User: The target is a PAS domain-containing protein from Bradyrhizobium, possibly just one domain of it: MVETPMTAIVRVDRNGAISHWNAAAEQLFGFTSLEAIGSALELIIPPPSHACHRDGFARYVESGISTLPETVVAVGRHKNGQPVRFQISTRAVLDELGAIAGVEGLMRAD

The starting binder is a nanobody: QVQLQESGGGLVQAGGSLRLSCAASGTTFRDSYMGWYRQAPGKQREWVAGILDPSFIDYADFVKGRFTISRDNAKNTVFLQMNSLKPEDTAVYYCNRIRVIGFGDATPWGKGTQVTVSS

This is the structural model for those sequences.
Amino acid sequence: MVETPMTAIVRVDRNGAISHWNAAAEQLFGFTSLEAIGSALELIIPPPSHACHRDGFARYVESGISTLPETVVAVGRHKNGQPVRFQISTRAVLDELGAIAGVEGLMRAD
Amino acid sequence: QVQLQESGGGLVQAGGSLRLSCAASGTTFRDSYMGWYRQAPGKQREWVAGILDPSFIDYADFVKGRFTISRDNAKNTVFLQMNSLKPEDTAVYYCNRIRVIGFGDATPWGKGTQVTVSS
């Protein structure tokens, strides 16, 4: 796997729990991997957006369908409570049967 | 069916002020991170400011200290107060929902509102 400098990698499992959190993700969002892994992705989502996220995530893991461009600008919540803006590419993580087992986001500070 | 309508643009001399409005219909955006973008001729659309609530606001560096974003959820409306305008601020201004990390629906762009700052 080739990782460029300043590319944050965050993976979540099918339930939305964080399963991978690299050093660039620590720098981008302020949480250490120890704090992040095992937590729900809502850790970096502002609370008013939690319901929309849960609904959209459930639809995505069920169908694998996204109408969003390959890379988009998105916002998340830093550990200090402030907005973090970044470019993100999202892809499904598949199991042996081709079913969605999780989701991976590649993020760069905008 | 979501629709966004920008207004409040116009011609103003450098140093002047304008207040832009973005009215949304078809759904409520009270829980959405809303933003302003701008596009000058021959340039890509660029982000200007975003707001979720008064404690969750951010600005592009080129407008910090001059522009203030706000919202009125009862009117489903987002505002951009633009002060100390410069000729470089000349652009068509658009509002839209900024994607929060995770998933959500795309929102079509409105027609925008023209801001022209003369020297």

Where does it sit?

Reply: The target site spans helical residues such as I44, P48, H53 and F57, strand residues such as V72, V75, P83 and R85, and loop residues including P46 and L68. Nanobody numbering is sequential along the chain. The complexes are modeled and the binding outcomes are predicted from them, not measured. Each mutant is compared with the baseline, the best design so far.

User: What does L52F/D58T/F103S do to the nanobody?

Reply: Computed binding goes down sharply. In the baseline, CDR2 residues L52 and D58 rest on target prolines, L52 on P46 and P48, and D58 on P83. F103 in CDR3 lies against target G56, F57, Y60, T90 and V103. Serine probably leaves that largely nonpolar surface uncovered, but the mutant has no reliable pose and no substitution can be singled out.

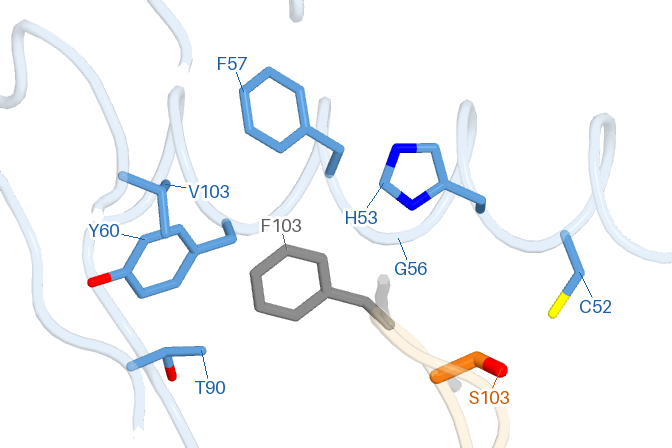
F103S near target G56, F57 and Y60, with the old side chain gray, the new one orange and target residues blue. Dashes in these pictures mark polar contacts in a single prediction; only those that persist from model to model count as bonds in the text.

User: And S55K/R99S/G104A?

Reply: It ranks about level, so the baseline stays. In CDR3, R99 lies along target L68, V72 and A74 and makes a backbone hydrogen bond with V75. S99 instead hydrogen-bonds to target H53, and A104 settles against H53, G56 and F57. K55 in CDR2 remains peripheral. The pose shifts: L52 leaves its prolines, while binder Y33 and W47 reach target V73. Gains and losses may cancel.

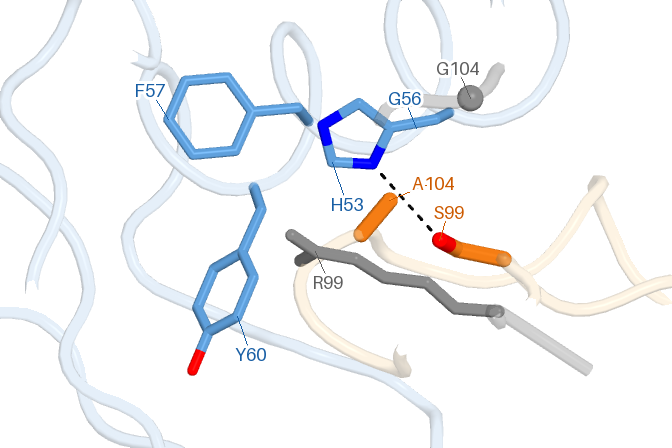
R99S/G104A near target H53, G56, F57 and Y60, with the old binder laid onto the new pose.

User: What about R30G/D31Y/A106L?

Reply: Predicted binding is essentially unchanged, and the baseline holds. Binder positions 30 and 106 have no lasting target contact before or after. In CDR1, D31 rests on target P48, whereas Y31 only grazes P48 and S49, so the ring finds little to cover. Binder I101 picks up target I45 without evident benefit.

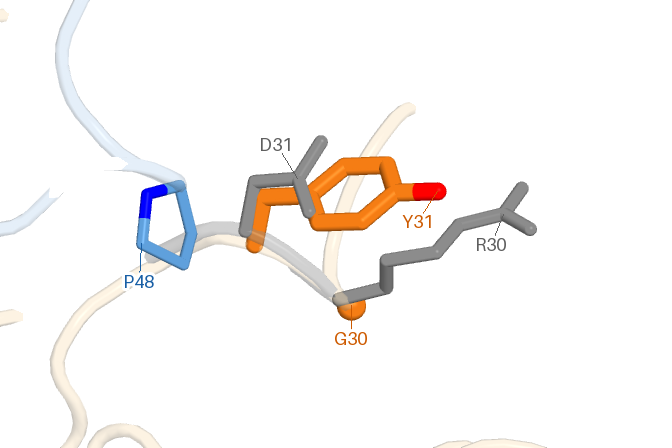
D31Y/R30G, shown with target P48.

User: How does D31S/I101T fare?

Reply: It ranks much the same and is not kept. I101 in CDR3 nestles against target I44, F86 and I88 and forms a backbone hydrogen bond with V75. T101 retains that bond, touches I44 and I45, and hydrogen-bonds to H53. S31 gains a hydrogen bond to target S49 involving the backbone. These polar gains may offset lost packing, including that of binder V100 on target P46 and V75.

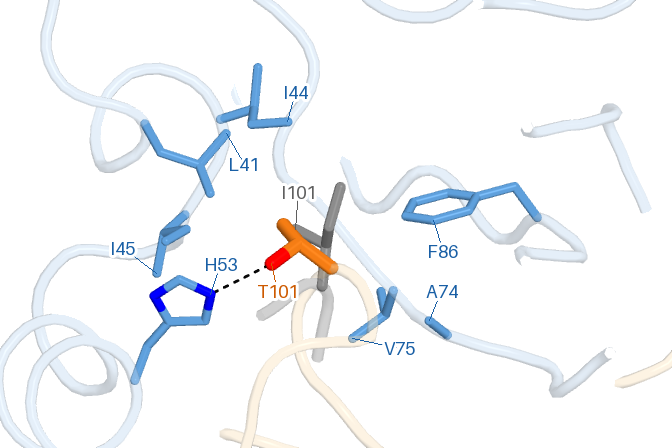
I101T among target I44, I45, H53, V75 and F86.

User: What happens with L52P/I57V?

Reply: The pair is predicted to impair binding severely and is dropped. Its pose is uncertain. Binder I57 only brushes target P83, so L52, which covers P46 and P48, is the likelier source of trouble. Proline offers less reach and could distort the CDR2 backbone.

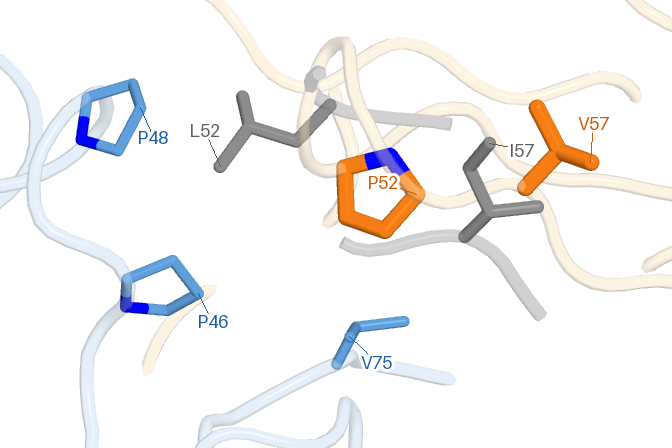
L52P/I57V near target P46, P48 and V75.

User: And F56I/I57F?

Reply: This mutant ranks far lower, leaving the baseline in place. F56 in CDR2 spreads across target P46, V75, R77, Q82 and P83. A flat ring suits proline rings and the aliphatic stretches of polar side chains. Isoleucine may cover them poorly, and a ring at binder position 57 evidently does not compensate. No dependable pose is available to check this.

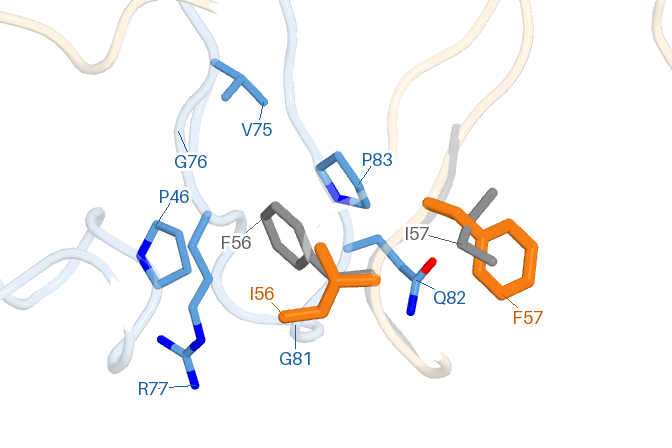
F56I/I57F near target P46, V75, R77 and P83, with the mutant laid onto the earlier design's pose.

User: What does F56H/F103M give?

Reply: A large fall in computed binding, so it is discarded. Both interface phenylalanines change at once, and the model cannot place the binder with confidence. Histidine is smaller and more polar, while methionine is nonpolar but lacks a flat face. Either could fit less well.

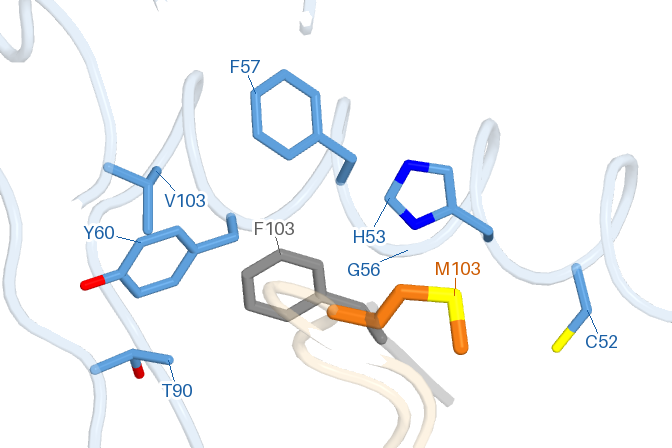
F103M beside target H53, G56, F57 and Y60.

User: How about F56M/G102Y?

Reply: It ranks lower and is not adopted. Methionine replaces the ring over target P46 and P83, and tyrosine adds bulk in CDR3 where G102 just skims target H53. Lost coverage or crowding could be responsible, but the pose is too uncertain to say.

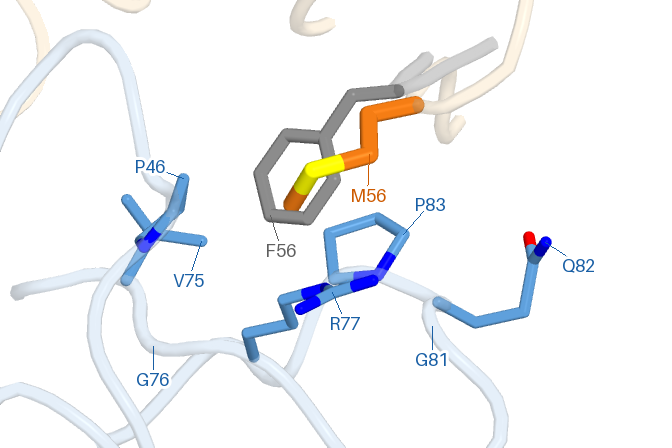
F56M near target P46, V75, R77 and P83.

User: And F56M/V100Y/G102T?

Reply: Computed binding drops steeply, and the baseline stands. V100 in CDR3 fits against target P46, S49 and V75, where tyrosine may be too large. This mutant also lacks a trustworthy pose. Since it shares F56M with the previous one, the larger loss suggests that V100Y/G102T is less well tolerated than G102Y.

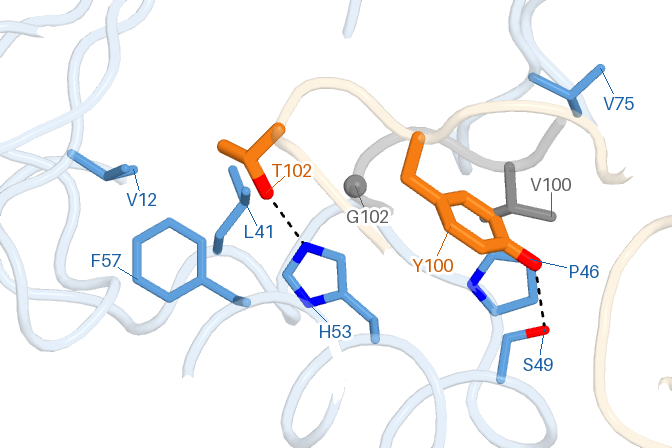
V100Y/G102T near target P46, S49, H53 and V75.

User: What is the outcome of I101L/D105P/A106P?

Reply: It is predicted to improve binding and becomes the baseline. L101 keeps the backbone bond to target V75 and the contacts with I44 and F86, trading I88 for L41, I45 and H53. Leucine branches farther from the backbone than isoleucine or threonine, which may suit this pocket. Binder F103 also gains target H53. D105's salt bridge to target R59 disappears, and neither proline makes a steady contact, though they may stiffen CDR3. The credit belongs to the set.

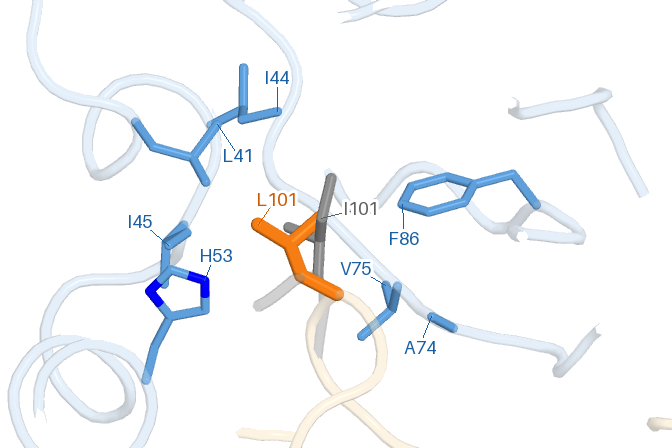
I101L among target L41, I44, I45, H53 and F86.

User: What about D31L/F56L/F103N?

Reply: It ranks far below the new baseline and is set aside. D31 is only marginally in contact by now, but F56 covers the target patch around P46 and P83, and F103 covers H53, G56, F57 and Y60. Losing the rings is the probable cause, although no credible pose shows what their replacements do.

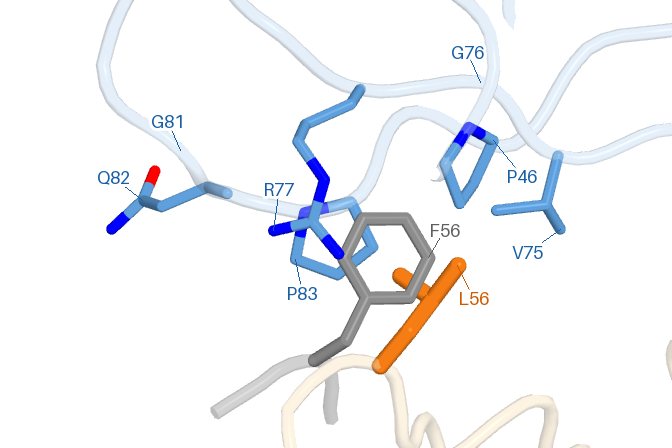
F56L near target P46, V75, R77 and P83.

User: And D53T/I98E?

Reply: Computed binding goes up, and both substitutions are carried forward. In CDR3, I98 leans on target V75, whereas E98 forms a salt bridge with target R85. Binder V100 also loses V75. Position 53 in CDR2 only grazes target P48 either way, so the new charge pair is the more plausible explanation, though it is not tested alone.

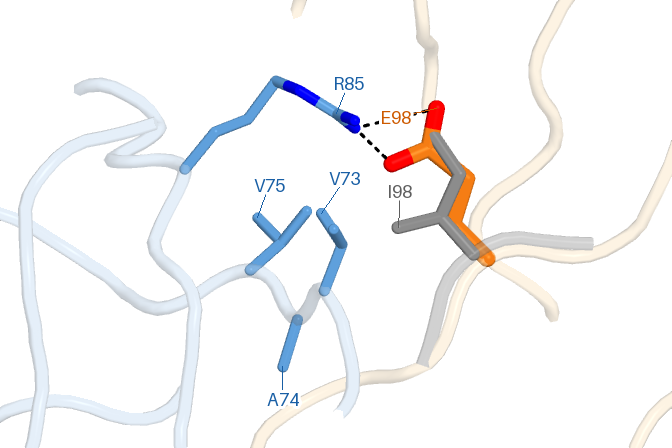
I98E near target V75 and R85.

User: How does Y33L/R99L compare?

Reply: It ranks higher and takes over as the baseline. The contacts hardly explain why. L33 in CDR1 meets target V75 as tyrosine does, L99 keeps L68, V72, A74 and the backbone bond to V75, and binder V100 loses target P46. Leucine may match that nonpolar patch without the cost of partly burying arginine's charge.

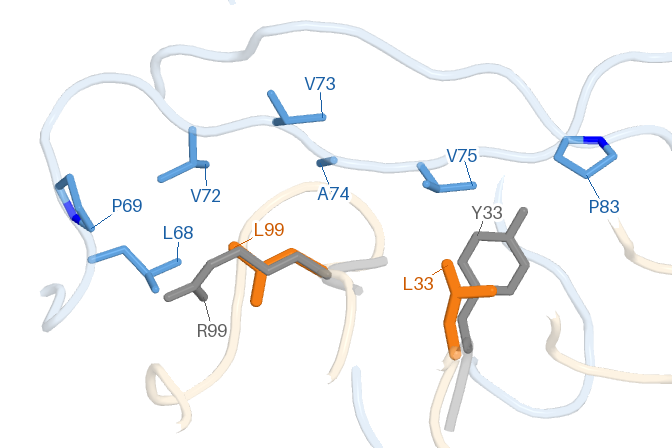
R99L/Y33L near target L68, V72, A74 and V75.

User: What does F29L/D58N do?

Reply: Computed binding barely moves, so neither is kept. Position 29 in CDR1 has no steady target contact with either residue. N58 sits on target P83 just as D58 does, suggesting that this contact does not need a charge.

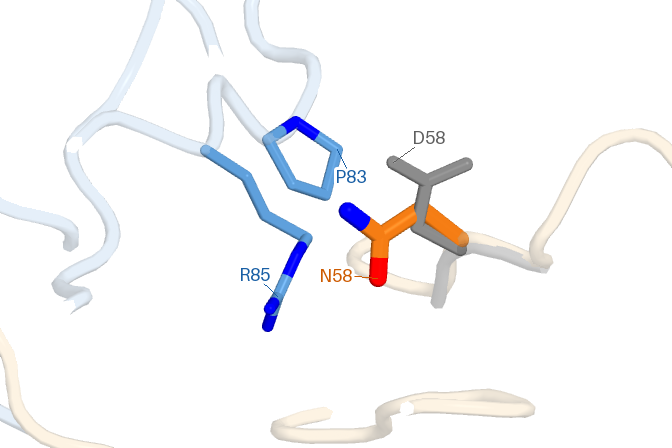
D58N beside target P83 and R85.

User: And L52W/F103A/P106H?

Reply: The mutant is predicted to impair binding greatly and is rejected. A103 only skims target G56 and L68, giving up the ring's contacts with H53, F57 and Y60. W52 moves from target P46 and P48 to P47 and P48, and H106 loses proline's faint touch on T67. Binder E98 gains target V75, but the uncovered helix face probably matters more.

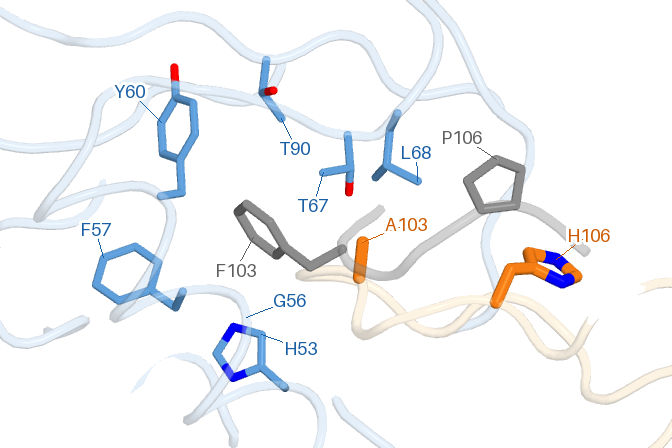
F103A/P106H near target H53, F57, Y60 and T67.

User: What about I57L/D58I?

Reply: Computed binding goes down, and the baseline is retained. Binder position 57 stays marginal, while I58 touches target R85 as well as P83. The added contact does not explain the decline. Possibly a polar side chain suits the surroundings of that arginine better than a branched hydrophobic one.

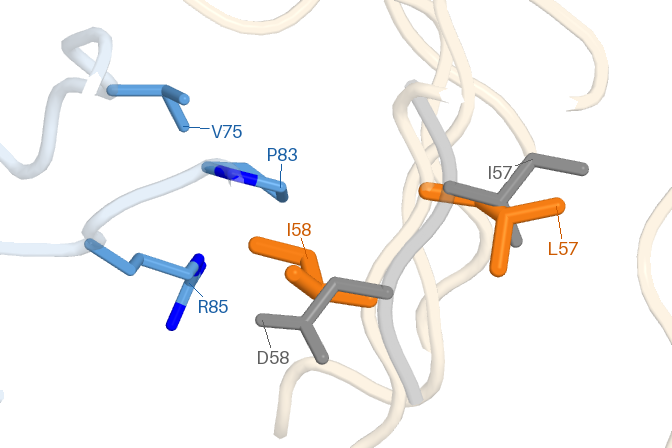
D58I/I57L near target V75, P83 and R85.

User: And S32I/D58N?

Reply: Its rank is about equal, so the baseline remains. Position 32 in CDR1 makes no lasting target contact as serine or isoleucine. N58 again preserves the contact with target P83, and binder D31 settles onto target P48 with no clear gain.

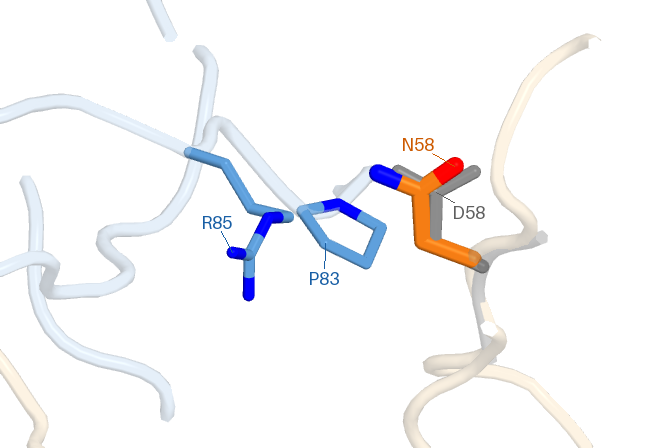
D58N next to target P83 and R85.

User: Which design is best overall?

Reply: The one carrying Y33L/D53T/I98E/R99L/I101L/D105P/A106P. It ranks far higher than the start, and its interface is modeled with confidence.

Its sequence is: QVQLQESGGGLVQAGGSLRLSCAASGTTFRDSLMGWYRQAPGKQREWVAGILTPSFIDYADFVKGRFTISRDNAKNTVFLQMNSLKPEDTAVYYCNRELVLGFGPPTPWGKGTQVTVSS

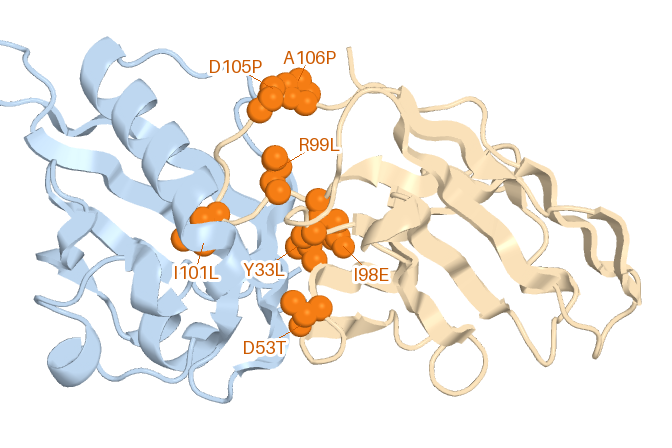
The whole final complex, with the target pale blue, the binder pale orange and side chains that differ from the start as orange spheres.

User: What does this target want from a binder?

Reply: The predictions favor a CDR3 that pairs its backbone with target V75 through positions 99 and 101. Leucine suits both, with L99 on target L68, V72 and A74, and L101 among L41, I44, I45, H53 and F86. Beside them, acidic E98 meets target R85, which framework W47 also touches, and L33 covers V75.

They also favor phenylalanine at binder 56, over target P46, V75, R77 and P83, and at binder 103, over H53, G56, F57 and Y60. Leucine suits binder 52, on target P46 and P48, and aspartate or asparagine suits 58, on P83.

Avoid replacing F56, F103 or L52, and be wary of enlarging V100 or G102 or making position 58 hydrophobic. Every mutant with such a change ranks lower, though always with accompanying substitutions. Changes at binder positions 29 to 32 appear to offer little.